The target is a bacterial STAS/SEC14 domain-containing protein.

Target sequence: MAGYSVINYKGKEIAYIDYRGLKLEQMLQTLNNAVETAIKRSQEGHPPRPLLINISDAYAVPEFMEKSKEAGKKTRHLTSKSAIVGITGAKKILLQAYNLFTRINTKVFDDEESAKEWLIME

Starting minibinder sequence: NNRPLTEDEFVKFFKERILKRLKERYGFDEEVLEILQSPEFLEELYEEFKDKNREEAEEYFNEIL

This is the structural model for those sequences.
Amino acid sequence: MAGYSVINYKGKEIAYIDYRGLKLEQMLQTLNNAVETAIKRSQEGHPPRPLLINISDAYAVPEFMEKSKEAGKKTRHLTSKSAIVGITGAKKILLQAYNLFTRINTKVFDDEESAKEWLIME
Amino acid sequence: NNRPLTEDEFVKFFKERILKRLKERYGFDEEVLEILQSPEFLEELYEEFKDKNREEAEEYFNEIL
């Protein structure tokens, strides 16, 4: 599935959303797939798992922002920890708005390896 | 004009020019607008802009406007 996958990192599962190289429609489809998968896992009795998002070079438009806020609110309790890479400068504003609306404390990292290490810590 | 903005200059520029455009484009509610104008947020944001002049700062915000 383009953009959405599950990483096995040092024996731990991490839900992974990679927006790089996707256009708006693909980004929205990827987001929907991630939400549907999280909801299905919860319905099957699986515990929340960590989430890694890569938004480097991704398109920041109002429609994507609105859909992301709705998705985050809907799935907040289905994610144990959230990390994001690719947030620079002005995108910090959008992340702040997202975190306030969803009540998710998404942590910013410079690279995916640092994010994955943090995501599997207990 | 080509020198980096001071923190006070950045805050004024952001509140007067950028925040208005962000509100228009994204429809931020009052709670979000209050946080985006807080000293804590703006000081942290300024760290990303302390080496930029006004033109460079405007270009950087074009990413989300």
């Amino acid at each position: 599935m383009a953009g959405y996958s599950v990483i096995n990192y040092k024996g731990k599962e991490i839900a992974y959303i990679d927006y790089r190289g996707l256009k708006l429609e693909q980004m929205l489809q990827t987001l929907n797939n991630a939400v549907e998968t999280a909801i299905k896992r919860s319905q099957e009795g699986h515990p929340p798992r960590p989430l890694l998002i890569n938004i480097s070079d991704a398109y920041a438009v109002p429609e994507f922002m609105e859909k992301s806020k709705e998705a985050g609110k809907k799935t907040r309790h289905l994610t144990s920890k959230s990390a994001i890479v690719g947030i620079t400068g002005a995108k910090k504003i959008l992340l702040q708005a997202y975190n306030l609306f969803t009540r998710i404390n998404t942590k910013v990292f410079d690279d995916e390896e640092s994010a994955k290490e943090w995501l599997i810590m207990e | 004009n080509n020198r980096p903005l001071t923190e006070d200059e950045f805050v004024k520029f952001f509140k007067e020019r950028i925040l208005k455009r962000l509100k228009e484009r994204y429809g931020f509610d009052e709670e979000v607008l209050e946080i985006l104008q807080s000293p804590e947020f703006l000081e942290e944001l300024y760290e990303e802009f302390k080496d930029k002049n006004r033109e460079e700062a405007e270009e950087y915000f074009n990413e989300i406007l």

All structures and binding outcomes described here are computed predictions, and none was measured in the laboratory.

Q: With the starting binder as the template, the running best on which each mutant is built, what does F28->W/F61->L/I64->M do?

A: Predicted binding is reduced. In the template, loop residue F28 touches the target's I93 and A97, while F61 and I64 in helix 4 cover the target's A90 and I93, with I64 also reaching K91 and L94. The replacements are still hydrophobic, but the mutant cannot be placed reliably on the target. Shape may therefore matter here as well as greasiness.

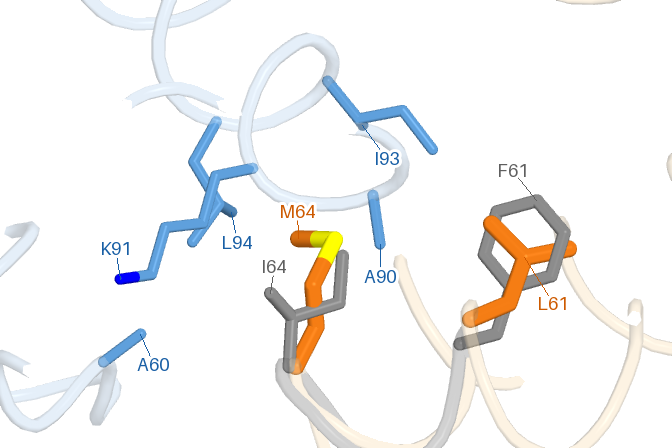
I64->M and F61->L overlaid on the template's pose near target A90, I93 and L94, with old side chains gray, new ones orange and target residues blue. The close-ups each come from a single predicted structure, whose polar contacts are dashed; some don't hold up in repeat predictions, and the text doesn't count them.

Q: How does the binder respond to E48->Y/Y60->F/E63->I?

A: Computed binding goes down, again without a dependable pose. E48 in helix 3 and E63 in helix 4 form salt bridges with the target's K92 and K91, and Y60 rests on its G89. Uncharged replacements cannot keep either bridge, which is a plausible cost.

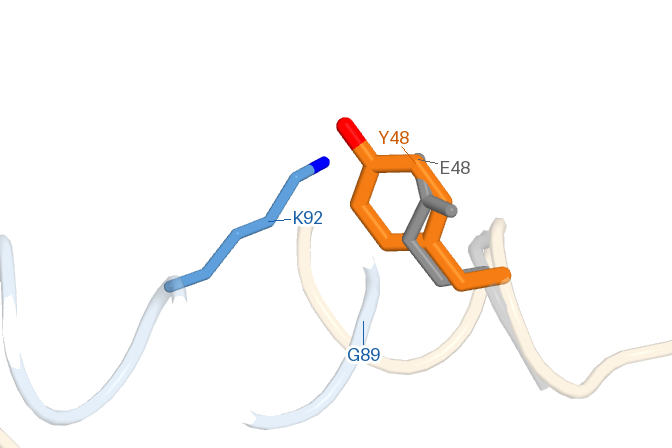
E48->Y overlaid on the template's pose beside target G89 and K92.

Q: What happens with I35->S/E48->D/F49->Y?

A: Predicted binding is greatly improved. The shorter D48 keeps the salt bridge to target K92 and adds a hydrogen bond to the backbone of target G89. Y49 still lies against G89, and its hydroxyl bonds to the target's A90 backbone. In helix 2, S35 gives up most of isoleucine's packing on target Q96 and L100, while the binder's F41 and E44 gain contact with K92. Exposed loop backbone offers good partners for polar side chains, which may explain the gain, though no single mutation can be credited. This mutant becomes the template.

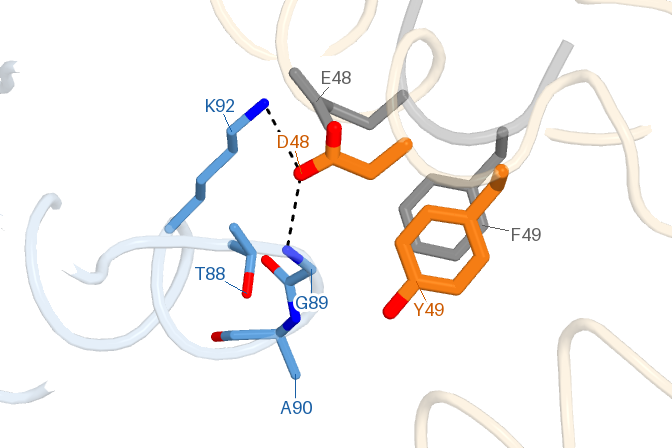
E48->D and F49->Y with target T88, G89, A90 and K92.

Q: How does F14->M/L22->V/Y49->P fare?

A: Computed binding falls steeply, and no trustworthy pose emerges. F14 and L22 in helix 1 both press on the target's I93, and their replacements are slimmer or shorter. Proline cannot supply Y49's hydrogen bond and may also distort helix 3.

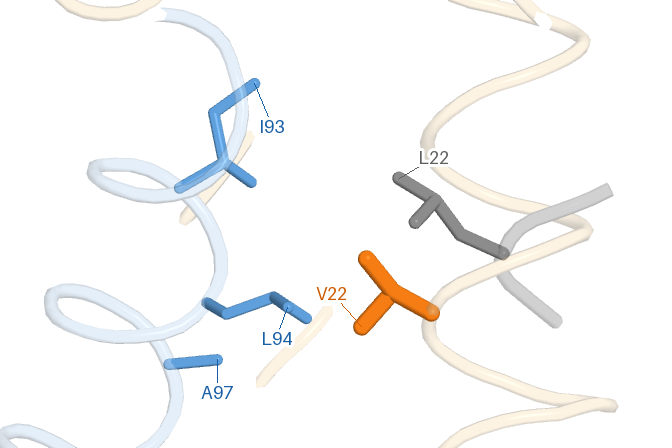
L22->V near target I93, L94 and A97.

Q: What is the effect of F14->A/D48->A/E63->K?

A: These mutations are predicted to diminish binding. A14 no longer reaches target I93. A48 sits against the target's G89 and A90 but has neither the hydrogen bond nor the salt bridge, and K63 finds no lasting partner. The binder shifts, with F41 and E44 leaving target K92 and the backbone of Y26 and G27 meeting target K69. The alanines probably remove useful anchors.

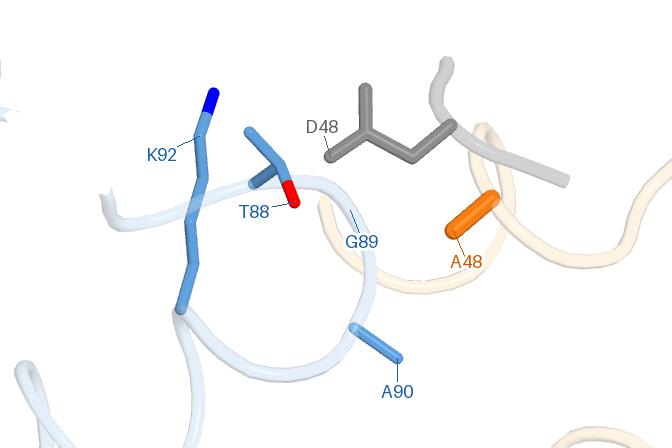
D48->A with target T88, G89, A90 and K92.

Q: Where does F14->H/E31->W/L65->F lead?

A: Predicted binding is sharply reduced. W31 in helix 2 covers the target's L100 and F101, where glutamate made only glancing contacts, and the terminal F65 extends from target A90 to I93 and L94. However, the more polar H14 loses I93, and F41 and E44 again leave target K92. The extra hydrophobic contact does not appear to repay these losses.

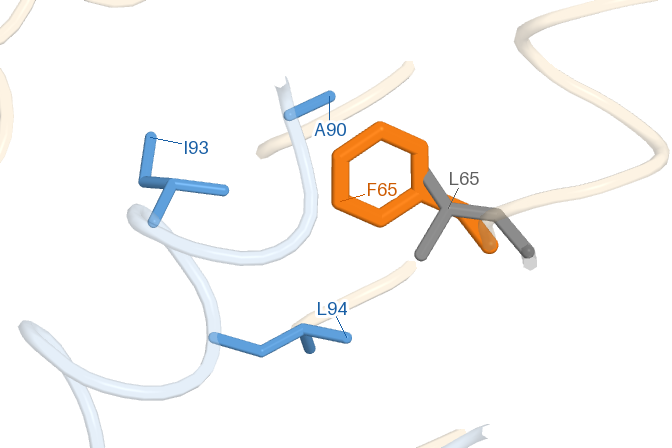
L65->F with target A90, I93 and L94.

Q: What comes of F14->Y/Y60->D/E63->K?

A: This combination is predicted to boost binding. Y14 keeps an aromatic ring on target I93. D60 trades packing on target G89 for a hydrogen bond to the A90 backbone, and K63 lies against target Y59, which glutamate only brushed. Binder Y26 also gains target V61, while L45 leaves I93. Another short polar side chain on the target's loop may be what helps, since E63->K also appeared in an earlier losing mutant. All three mutations are carried into the new template.

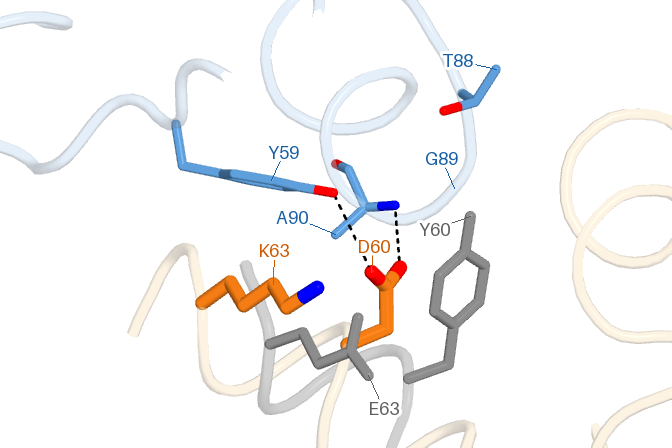
Y60->D and E63->K with target Y59, T88, G89 and A90.

Q: What does E31->M/D48->N/I64->L change?

A: Computed binding goes down. N48 preserves the hydrogen bond to target G89 but lacks the charge for a salt bridge with K92, and E44's backbone bond to that lysine disappears too. M31 only grazes target L100, whereas L64 retains isoleucine's partners, target A90 and L94. The missing charge is a reasonable suspect.

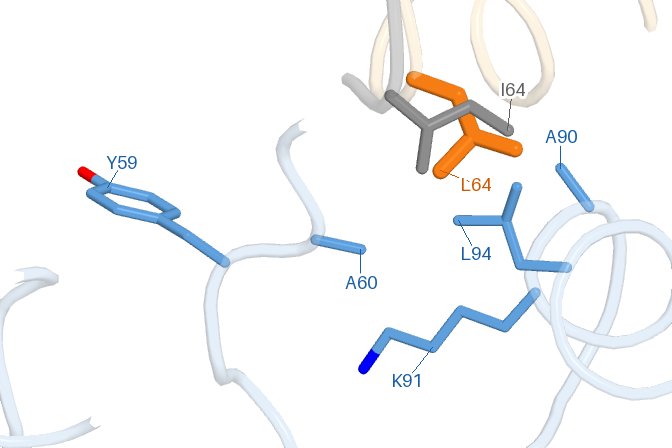
I64->L with target Y59, A60, A90, K91 and L94.

Q: How does binding respond to Y26->M/E31->A/K63->T?

A: Predicted binding is reduced. Y26 in helix 1 spans the target's V61, P62, M65 and L94, but methionine keeps only P62 and M65. A31 largely lets go of target L100, while T63 still meets target Y59. A broad ring seems to fill the patch around position 26 better than a flexible chain.

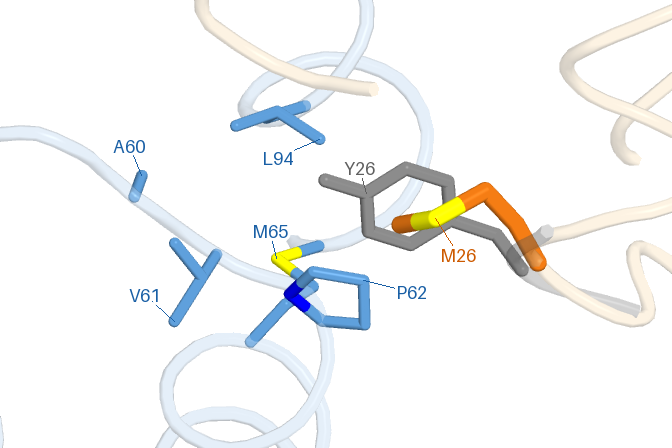
Y26->M with target A60, V61, P62, M65 and L94.

Q: What follows from F28->L/S35->V/K63->E?

A: The mutant is predicted to bind less well. L28 loses target I93 and scarcely reaches A97. V35 packs against target Q96 and L100, but cannot make the hydrogen bond to Q96 that serine forms in this template. E63 drifts off target Y59. Each change gives something up, so the cost may be shared.

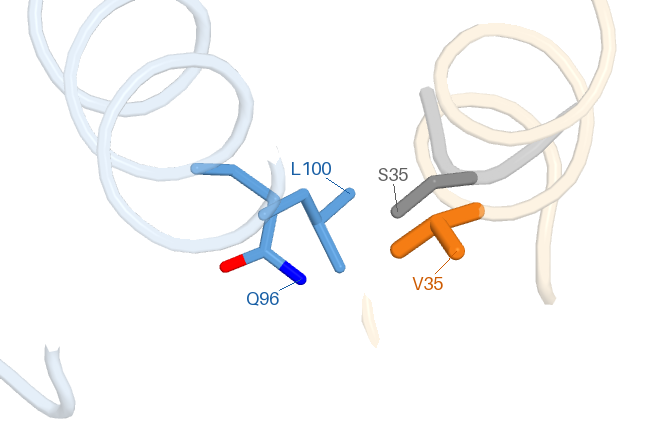
S35->V with target Q96 and L100.

Q: What does Y14->F/R17->D/Y49->F do?

A: Predicted binding is essentially unchanged, so the template stays. F14 contacts target I93 just as tyrosine does, and position 17 in helix 1 has no regular target partner with either charge. F49 remains on target G89 without the bond to A90, while binder L45 and I64 pick up target K92 and I93. The rings at 14 and 49 thus seem more important than their hydroxyls.

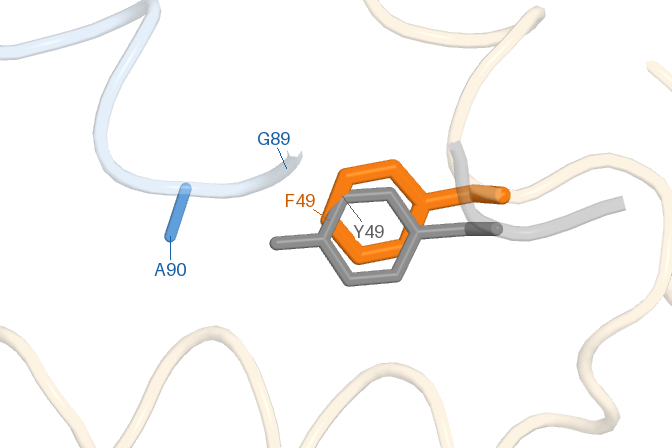
Y49->F with target G89 and A90.

Q: What is the result of L22->Q/F41->L/I64->V?

A: Computed binding drops heavily. Polar Q22 comes away from target I93. F41 in helix 3 lies across the target's K92, I93 and Q96, whereas leucine only skims K92 and Q96. V64 keeps target A90 but exchanges L94 for K91, and D60 loses its hydrogen bond. Thinner hydrophobic cover over I93 and L94 is a likely cause.

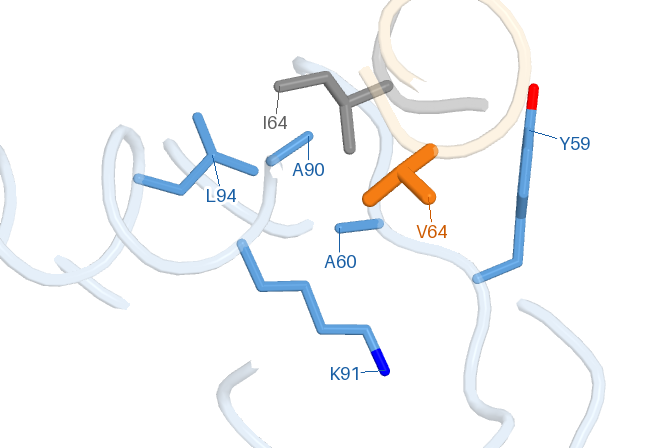
I64->V with target Y59, A60, A90, K91 and L94.

Q: How does E31->Q/F41->P/D60->L turn out?

A: Predicted binding is much reduced. P41 has little contact with the target, Q31 leaves target L100, and L60 cannot replace aspartate's bond to the target's A90 backbone. Binder Y14 and F28 also lose target I93, although I18 gains it. Such widespread changes suggest that proline in helix 3 disturbs how the helices sit.

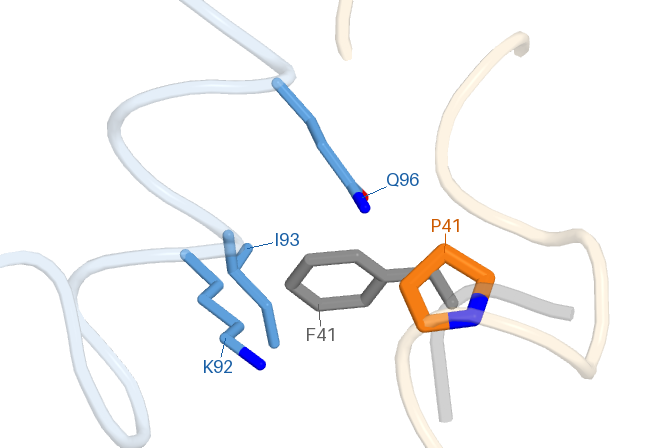
F41->P with target K92, I93 and Q96.

Q: What happens under L36->Y/D48->N/K63->F?

A: These mutations are predicted to diminish binding greatly. Y36 in helix 2 keeps leucine's partners, target I93 and Q96, and adds bonds to the I93 and A97 backbone. F63 spreads from target Y59 to A60, A90, K91 and L94. Yet N48 trades the K92 salt bridge for a hydrogen bond and loses its bond to G89, while binder F28, V32 and S35 lose target I93, A97 and Q96, respectively. The new rings may displace their neighbours.

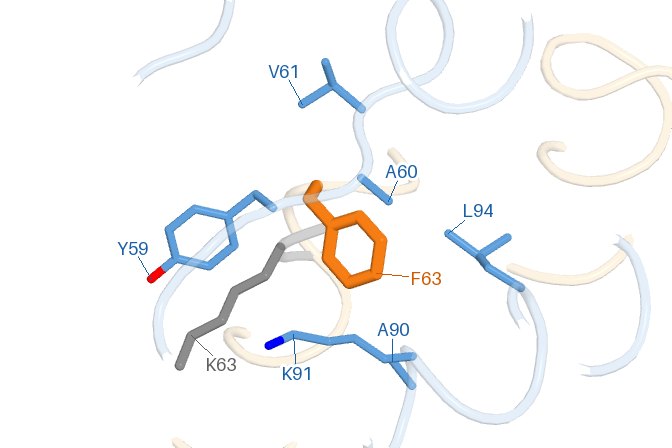
K63->F with target Y59, A60, V61, A90, K91 and L94.

Q: What effect does R25->Y/D48->E/K63->M have?

A: Computed binding goes far down. Y25 in helix 1 rests on target P62 as arginine does, E48 retains both the G89 hydrogen bond and the K92 salt bridge, and M63 loosens from target Y59. These local changes hardly explain so large a drop. More telling, perhaps, binder L22 and F28 leave target I93, and S35 loses its bond to Q96.

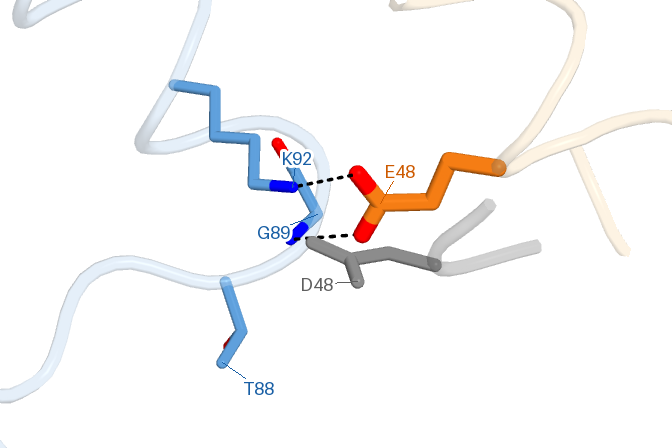
D48->E with target T88, G89 and K92.

Q: Where does Y14->F/S35->E/Y49->T leave the design?

A: Predicted binding is reduced. F14 still touches target I93, but E35 lies against target L100 instead of bonding to Q96, and the small T49 reaches neither G89 nor A90. Binder F28 also slips off I93 as L45 moves onto it. Since Y14->F was tolerated earlier, positions 35 and 49 are the likelier causes.

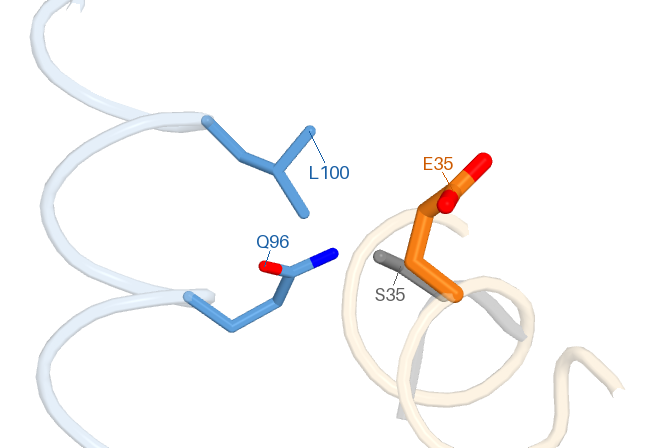
S35->E with target Q96 and L100.

Q: How does the template take R25->F/F28->L/I64->P?

A: Computed binding declines severely. F25 maintains contact with target P62, but L28 holds neither I93 nor A97. P64 abandons target A90 and L94 for Y59, which binder K63 no longer touches. Hydrophobic contact is lost at two separate places, and proline probably unsettles the end of helix 4.

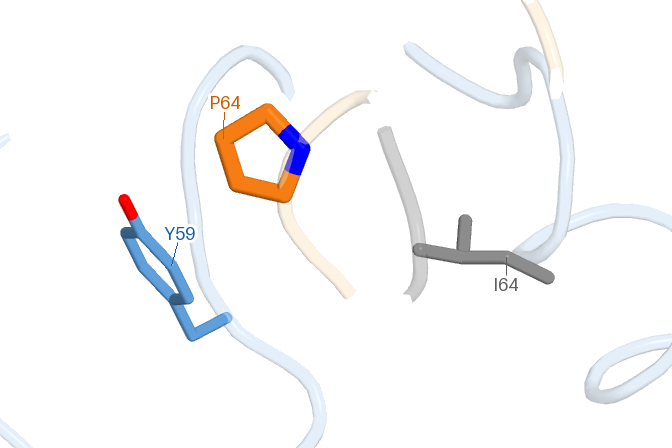
I64->P beside target Y59, with the template overlaid on the mutant's pose.

Q: What results from Y26->E/V32->P/E44->D?

A: Predicted binding is strongly reduced. E26 forms a salt bridge with target K69, but surrenders tyrosine's packing and brings a negative charge near target E66. P32 in helix 2 loses target A97 and most of its contact with L100. D44 in helix 3 keeps glutamate's contacts with target K92 and adds a salt bridge. The new ion pairs apparently cannot offset lost packing, repulsion and a possibly strained helix.

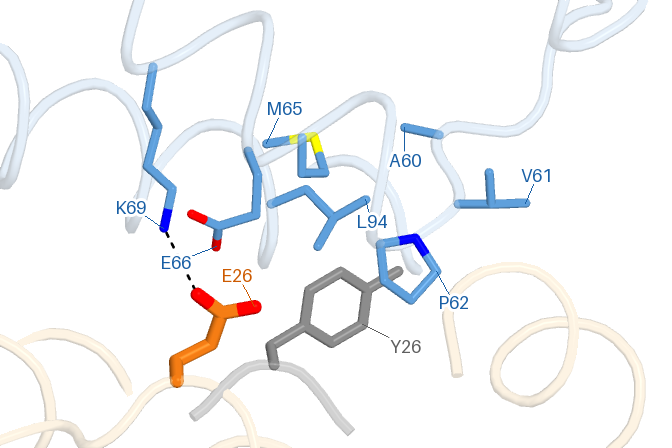
Y26->E with target V61, P62, M65, E66, K69 and L94.

Q: What does L22->R/Y26->F/D60->N do?

A: Computed binding goes down a long way, with no reliable pose to inspect. R22 puts a charge where leucine meets the target's hydrophobic I93, which seems the harshest change. F26 drops a hydroxyl, and N60 removes the charge from the side chain that bonds to target A90, so either could contribute.

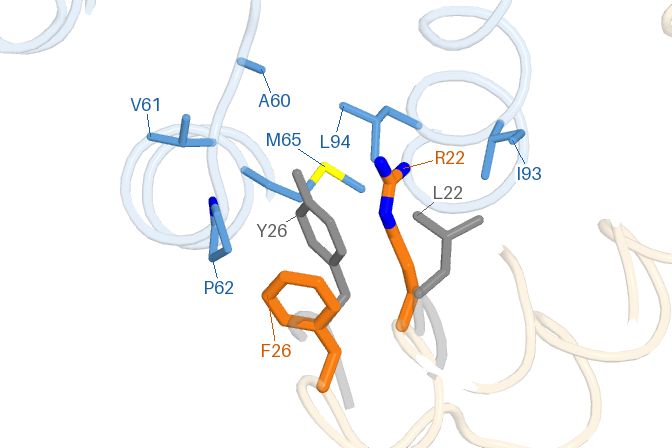
Y26->F and L22->R overlaid on the template's pose near target V61, P62, M65, I93 and L94.

The best design overall carries F14->Y/I35->S/E48->D/F49->Y/Y60->D/E63->K. Its modelled interface is confident, and its predicted binding is greatly improved over the start.

Final sequence: NNRPLTEDEFVKFYKERILKRLKERYGFDEEVLESLQSPEFLEELYEDYKDKNREEAEEDFNKIL

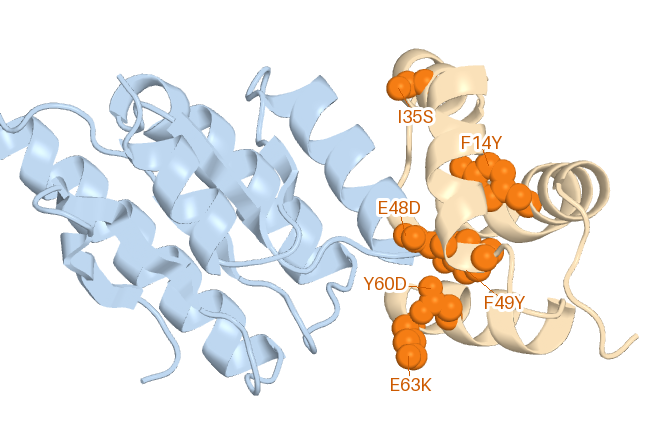
The whole final complex, with the target pale blue, the binder pale orange and side chains that differ from the start as orange spheres.

The predictions favor a binder that wraps the target's I93 in hydrophobic side chains: phenylalanine or tyrosine at 14, leucine at 22 and 36, and phenylalanine at 28, 41 and 61. Beside this core, they favor binder Y26 across target V61, P62, M65 and L94, I64 on target A90 and L94, and V32 on target A97 and L100.

Around the rim, short polar side chains are preferred. Binder D48 pairs with target K92 and the G89 backbone, D60 bonds to the A90 backbone, and S35 bonds to Q96. Position 49 suits an aromatic ring against target G89, with the hydroxyl apparently optional, and K63 can rest on target Y59.

Because mutations always came in groups, these preferences remain inferences. The predictions argue against shrinking or charging the side chains around target I93, neutralizing binder D48, placing an acid near target E66, putting proline in the helices, and adding bulky rings at the expense of existing contacts.